Let's begin with a tyrosine. It sits on a helix of our target, an integrase catalytic domain-containing protein from the Terrabacteria group, and two helices of a 69-residue minibinder meet over its ring.

Here is the target: MSAQLQNRGYHVGRRKAHRYMNEMDIYPIYPKMNLSKRMQQAKACPYLLRNAVIDAPNQGWSIDITYIPIRHGFLYLTAVIDWYSRCIVGWEVDDTLDTRMVINALKKAFAVSKPQILNSDQGCQFTSQQYVDFVKENGIRQSMDGKSRWADNIMIERWFRSFKYEEAYLTLYNNIKEARSAIGRYVHTYNFERCHSALDYKTPAECYYPAMLLPYVA

And here is the starting binder: DKIKDFIRHLLELAREEQKKIRESDDDDSEETKKDKFDLKFALNEIKQMIEDNPDAKDLQDEYDELVAQ

Predicted starting complex, target first:
């Protein structure tokens, strides 16, 4: 279930979109019943990132899910981004939408490091008990975006939009194997070859990894 | 233009999902639940892509017909 689609409503509700057209590069609505409110309150974590100073890798990560249309159907892409470096530290693609693919993306990122704070939207994959327990067992403070236009998920949403318009929307994948291969190449290029003015023209990988490790993780 | 071609393909996928849902006898099956998610996603993505790409405005009527069904 796409966090953007499912979190913003069912059938009639629509996501309120905030656009930072002059400040950002290329970059991109359900019945809220008392039970849903209680579930979100019971599983929701405090929003911790509004007051955080982000000056090093692994202080905060965002995780989110997007959909990738392919020739016959759809795939689901989970990606994890480090706020300081803008590095994609983990990702996973699958043809089923469940909590295990989200956990798998995090496990891949955990091969290198773990965040202090992990932010998501309020999608059902991120409010499930399995996910909440996994995050807690790993000593990570869970955060959910619910109240701010400067919510940390905007960075991962920008990344998804860039991926879609630079790659996925220009290449109609035939199957999951093609998509996984292409996503892997796109993530690698993004992390290791794309310079960002916001990073003083460094790549995400240069900002995420210690310099002595860059040749070995490339 | 490749973006408009992709939107046309999304419209085709959405019609296929809508047809599967209409032809299903079991609204509670996992297959039907997936089809409904995929349709919802496709419709939202088409809407967003048309909004983001002025050259795709001529596809708006096609989108509106699909939503009306």

Every structure and effect I describe comes from a computer's prediction of the interface, and none is measured.

That tyrosine is Tyr169. From the binder's first helix, Phe6 rests against it and against the target's Pro69 and Leu172. From the second, Glu45 hydrogen-bonds to it and pairs with the target's Lys164. Nearby, the target's strands present an aromatic patch of Tyr67, Phe74 and Tyr76. Each mutant is made from the best design so far, the incumbent, and compared with it.

L11F may render the binder more potent than the starting design, the prediction says. Neither side chain at this first-helix position keeps hold of the target, so direct contact doesn't explain the gain. The binder resettles, bringing its Leu13 onto the target's Pro69 and its Met49 onto Tyr165, while its Glu45 lets go of Lys164. This mutant becomes the incumbent.

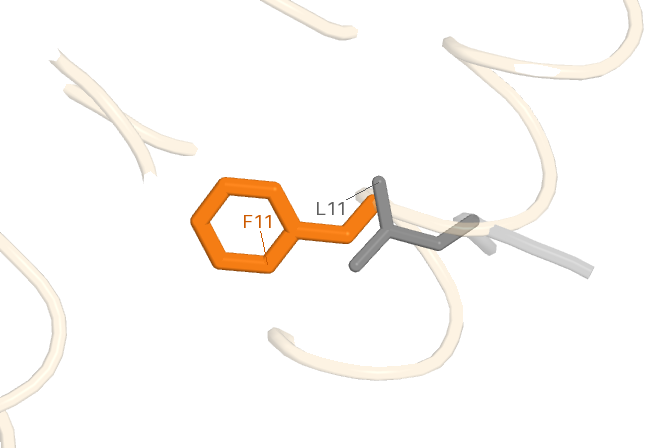
L11F, with the old side chain in gray and the new in orange; target residues, blue in close-ups, are too distant to appear here. Only one of the repeated predictions is pictured each time, with dashes for its possible hydrogen bonds; only those that persist from model to model count as bonds in the text.

With K36L, the binder is now predicted to bind far less readily. Lys36, on the second helix, has no lasting partner on the target, yet the mutant cannot be placed reliably. Losing a charge might disturb the binder itself, but the contacts offer no explanation. We keep the lysine.

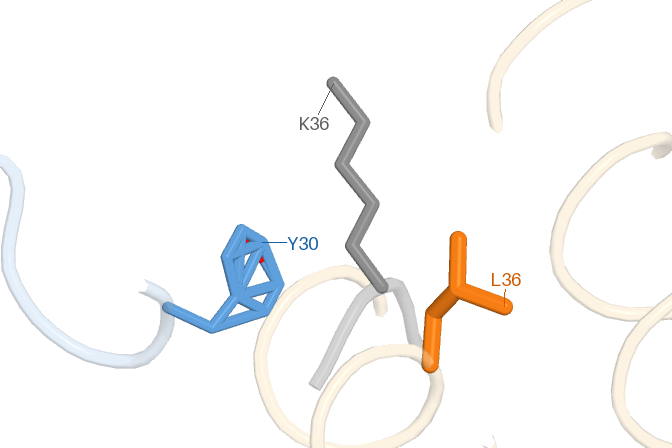
K36L, laid onto the earlier design's pose, with the target's Tyr30.

If F37H is introduced, binding is expected to stay about the same. In the incumbent, this second-helix phenylalanine leans on the target's Tyr67. Histidine keeps that contact and adds a hydrogen bond to it. Polar groups must shed water to make such bonds, which may be why nothing is gained. The incumbent stands.

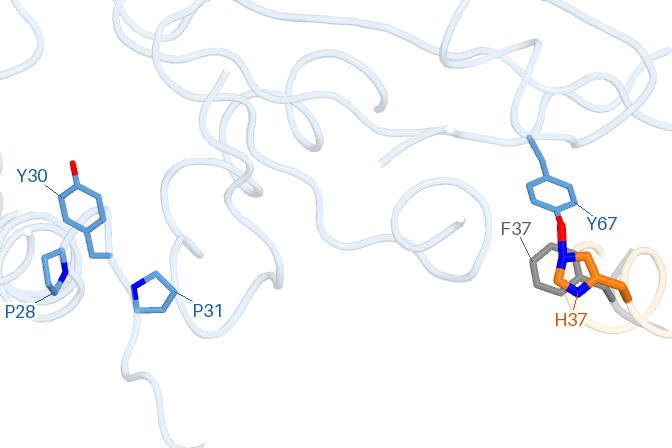
F37H, with the target's Pro28, Tyr30, Pro31 and Tyr67.

As long as I3P is included, the binder is predicted to fall far short of the incumbent. Ile3, early in the first helix, nestles against the target's Tyr165 and Leu170. With proline, no convincing complex emerges. Proline has less reach and constrains the backbone, so it plausibly spoils the fit at this end. Ile3 stays.

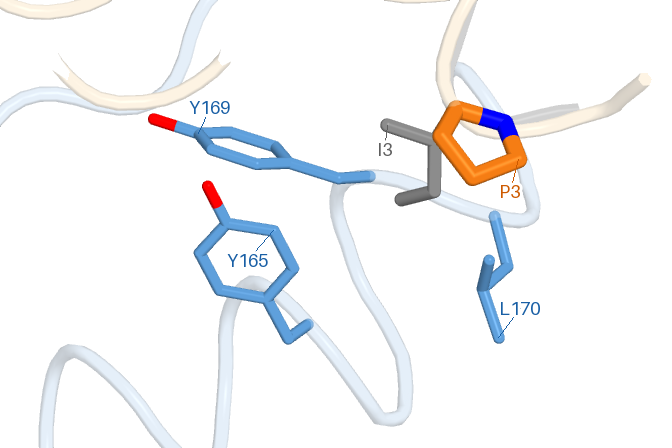
I3P, laid onto the earlier design's pose, with the target's Tyr165, Tyr169 and Leu170.

It would seem that F6M leaves predicted affinity where it was. Methionine reaches the same target residues as phenylalanine, namely Pro69, Tyr169 and Leu172, while contacts elsewhere come and go. I infer that this spot needs hydrophobic bulk and can do without a ring. With no advantage to the swap, we retain Phe6.

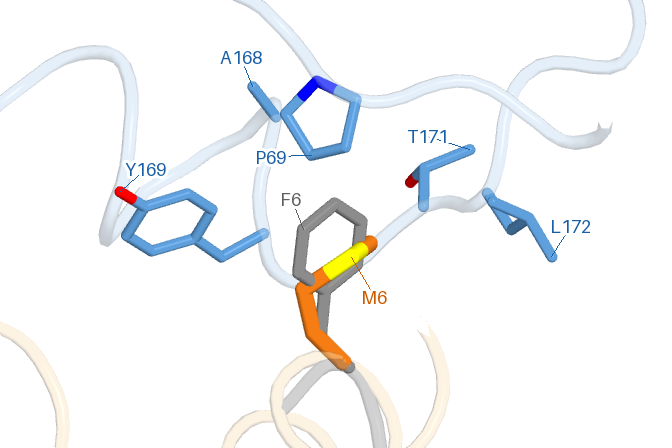
F6M, with the old binder laid onto the new pose, near the target's Pro69, Tyr169 and Leu172.

If F37I were made, modelled binding would probably be improved. Isoleucine lies against the target's Tyr67, as phenylalanine does, and the binder shifts without finding new partners. Since histidine makes no difference here, a compact, branched side chain may fit better than either ring, though the contacts alone can't tell us. We carry F37I forward alongside L11F.

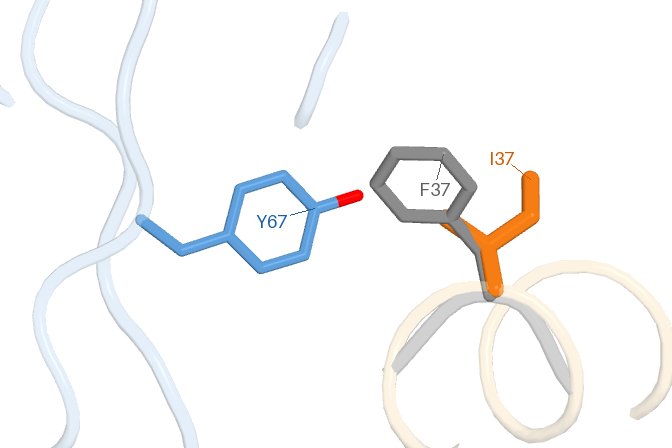
F37I, with the old binder laid onto the new pose, beside the target's Tyr67.

E12K may leave the binder about as potent as the incumbent, by this prediction. We are reversing a charge on the first helix, but neither glutamate nor lysine steadily engages the target, which probably explains the indifference. Some packing rearranges elsewhere, and the mutation is set aside.

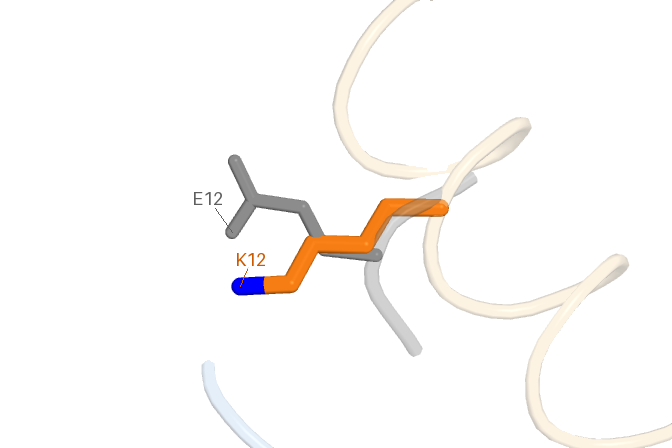
E12K, with no target residue near enough to draw.

Given E45D, the binder now binds less readily in the computed complex. In the incumbent, Glu45 forms a salt bridge with the target's Arg161, and both hydrogen-bonds to Tyr169 and lies against it. Aspartate, one carbon shorter, keeps the hydrogen bond but loses the packing and pairs with Lys164 instead. Charge alone seems insufficient without the reach, so glutamate remains.

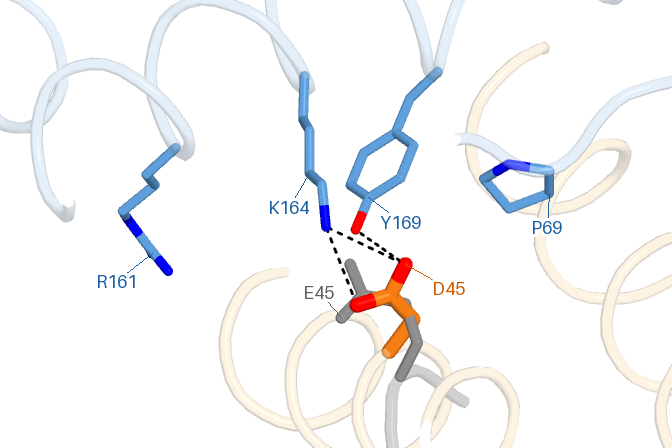
E45D, with the target's Pro69, Arg161, Lys164 and Tyr169.

If K2R is introduced, we expect binding to hold roughly steady. Lys2, at the start of the first helix, only grazes the target's Tyr169 and Leu170. Arginine settles against Leu170 and hydrogen-bonds to its backbone. Perhaps pinning down a long, flexible side chain costs as much as the bond returns. The incumbent is unchanged.

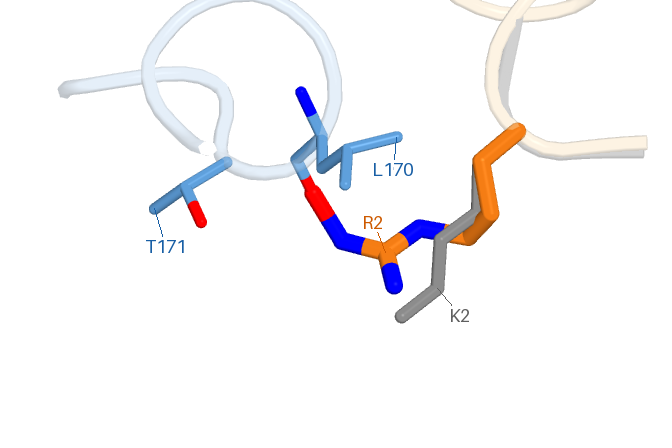
K2R, with the old binder laid onto the new pose, beside the target's Leu170 and Thr171.

As long as E45Q is present, the binder is predicted to underperform the incumbent by a wide margin. Glutamine has nearly the shape of glutamate, keeps the hydrogen bond and packing with the target's Tyr169, and even touches Pro69. But it is neutral, so the salt bridge to Arg161 disappears, and the binder's Ile37 also leaves Tyr67. That suggests the charge matters, and we keep it.

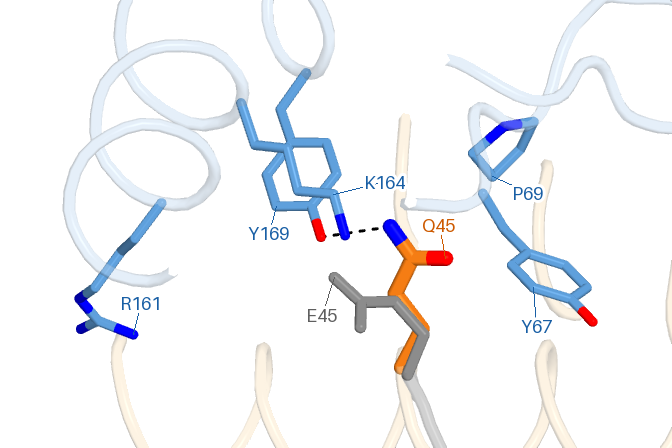
E45Q, with the target's Tyr67, Pro69, Arg161, Lys164 and Tyr169.

F41H would seem to leave computed affinity much as it was. The binder's Phe41, on the second helix, rests on the target's Tyr67; histidine does too, and adds a hydrogen bond. Meanwhile, among other shifts, the binder's Lys34 parts from Tyr76. As at position 37, a hydrogen bond to Tyr67 brings no evident net benefit. Phe41 stays.

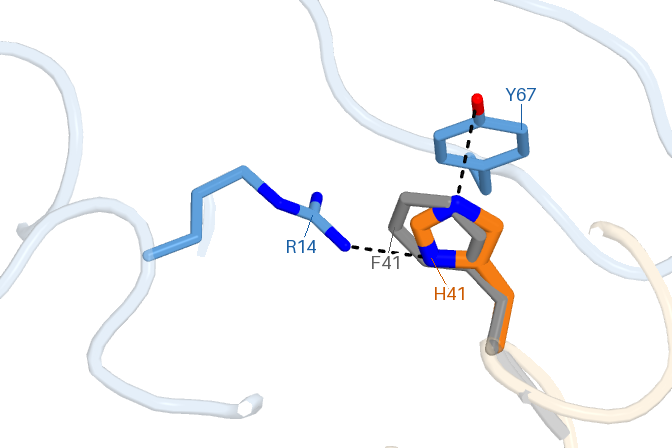
F41H, with the old binder laid onto the new pose, near the target's Arg14 and Tyr67.

If E45A were made, predicted binding would probably be severely compromised. Alanine's methyl group can supply neither the salt bridge to the target's Arg161 nor the hydrogen bond to Tyr169, and the mutant finds no dependable position on the target. I read this as the loss of an anchor, and Glu45 is retained.

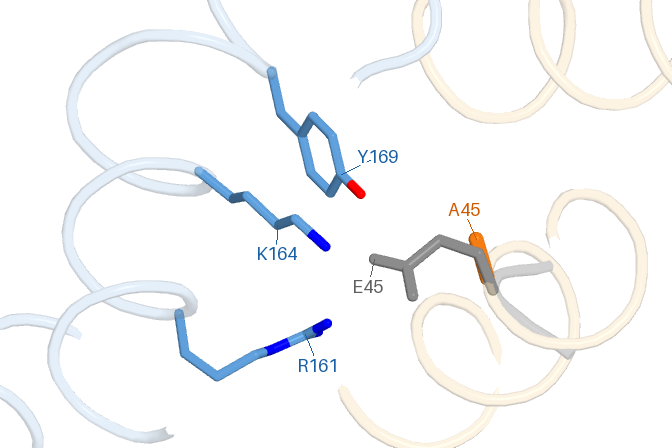
E45A, laid onto the earlier design's pose, with the target's Arg161, Lys164 and Tyr169.

L13W may render the binder far less potent than the incumbent, as modelled. Leu13, on the first helix, fits against the target's Pro69 and Phe74. Tryptophan keeps Phe74 but trades Pro69 for Gly73, and the binder's Lys34 and Ile37 come away from Tyr76 and Tyr67 respectively. The large ring may be levering the second helix off the aromatic patch. We stay with leucine.

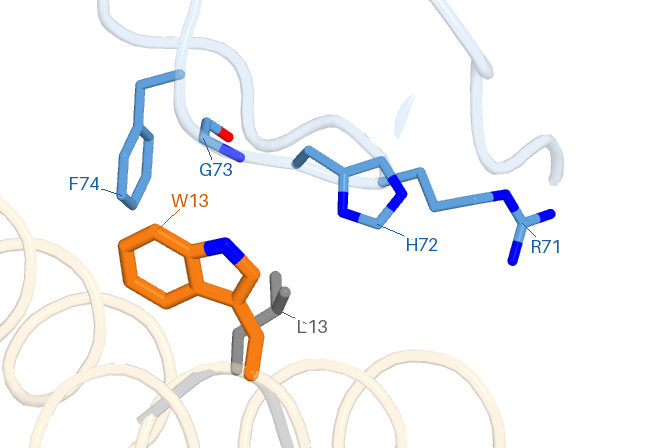
L13W, with the old binder laid onto the new pose, near the target's Arg71, His72, Gly73 and Phe74.

With D38H, the binder is now predicted to bind more readily. Asp38, on the second helix, touches the target's Phe74 and hydrogen-bonds to Tyr76. Histidine does both and also reaches Tyr67. A ring with polar nitrogens seems well suited to this patch, even though the binder's Lys34 loses Tyr76 and its Asp52 loses a salt bridge to Arg161. This mutant is our new incumbent.

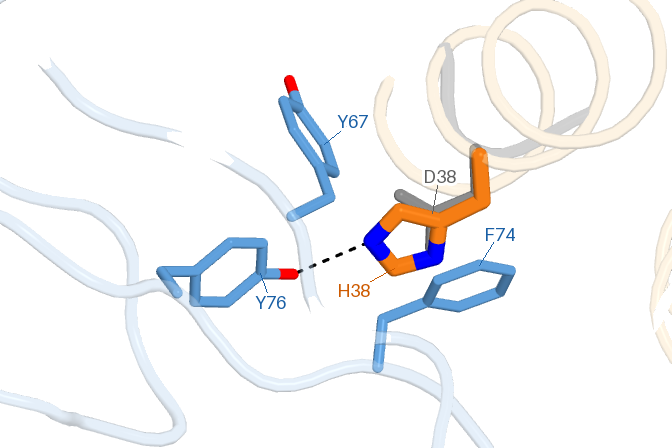
D38H, with the old binder laid onto the new pose, among the target's Tyr67, Phe74 and Tyr76.

If E45I is introduced, binding is expected to weaken. Isoleucine presses against the target's Tyr67, Pro69 and Tyr169, but gives up glutamate's salt bridge and hydrogen bond. That hydrophobic contact may be why the drop is smaller than with glutamine or alanine, although those mutants face a different incumbent. Glutamate keeps its place.

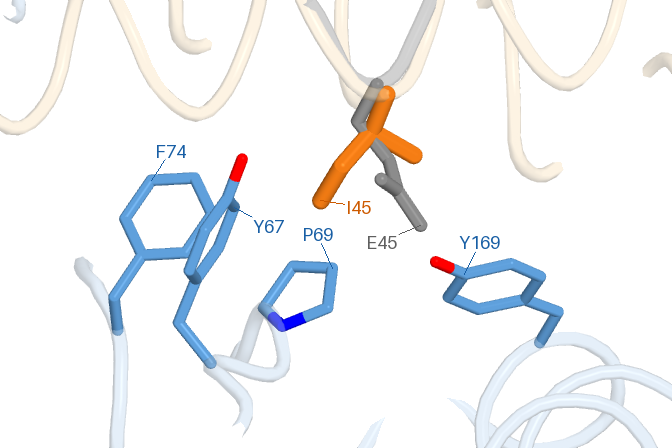
E45I, with the old binder laid onto the new pose, near the target's Tyr67, Pro69, Phe74 and Tyr169.

As long as H38F is included, the binder is predicted to trail the incumbent. Phenylalanine lies against the target's Phe74 and Tyr76, but it cannot make histidine's hydrogen bond to Tyr76, and it loses touch with Tyr67. Taken with aspartate, this suggests the position does best with a ring and a polar group together. We keep histidine.

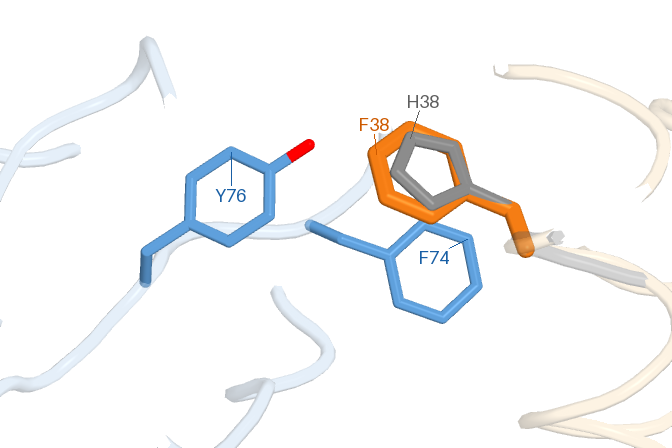
H38F, with the old binder laid onto the new pose, beside the target's Phe74 and Tyr76.

So the best design is L11F+F37I+D38H. It is predicted to bind far better than the starting binder, and its interface is modelled with confidence.

Here is its sequence: DKIKDFIRHLFELAREEQKKIRESDDDDSEETKKDKIHLKFALNEIKQMIEDNPDAKDLQDEYDELVAQ

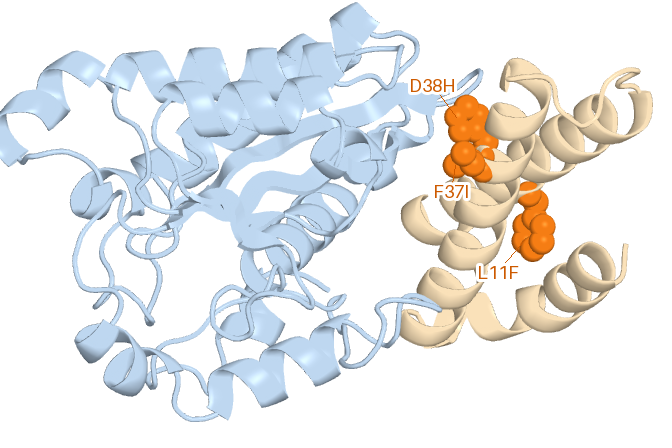
The whole final complex, with the target in pale blue, the binder in pale orange and the side chains that differ from the start as orange spheres.

What, then, does this target want? The predictions favor glutamate at binder position 45, with the charge to pair with the target's Arg161 and the length to lie along Tyr169 while hydrogen-bonding to it. Over the aromatic patch, they favor isoleucine at binder position 37 and histidine at 38, while 41 accepts either phenylalanine or histidine.

On the binder's first helix, they favor hydrophobic side chains of suitable size: isoleucine at 3, phenylalanine or methionine at 6, and leucine at 13. Phenylalanine at 11 and lysine at 36 are also preferred, for reasons the contacts don't reveal. The binder's His9 hydrogen-bonds to the target's backbone at Ile70 and Arg71, and its Leu10 and Met49 add packing, though no mutant tests them.

The predictions argue against shortening or neutralizing Glu45, and against proline at 3, tryptophan at 13, leucine at 36 or a ring without a polar group at 38. Extra hydrogen bonds from positions 2, 37 and 41 bring no clear gain. What they favor overall is snug hydrophobic packing, with polar partners placed for the target's Arg161, Tyr169 and Tyr76.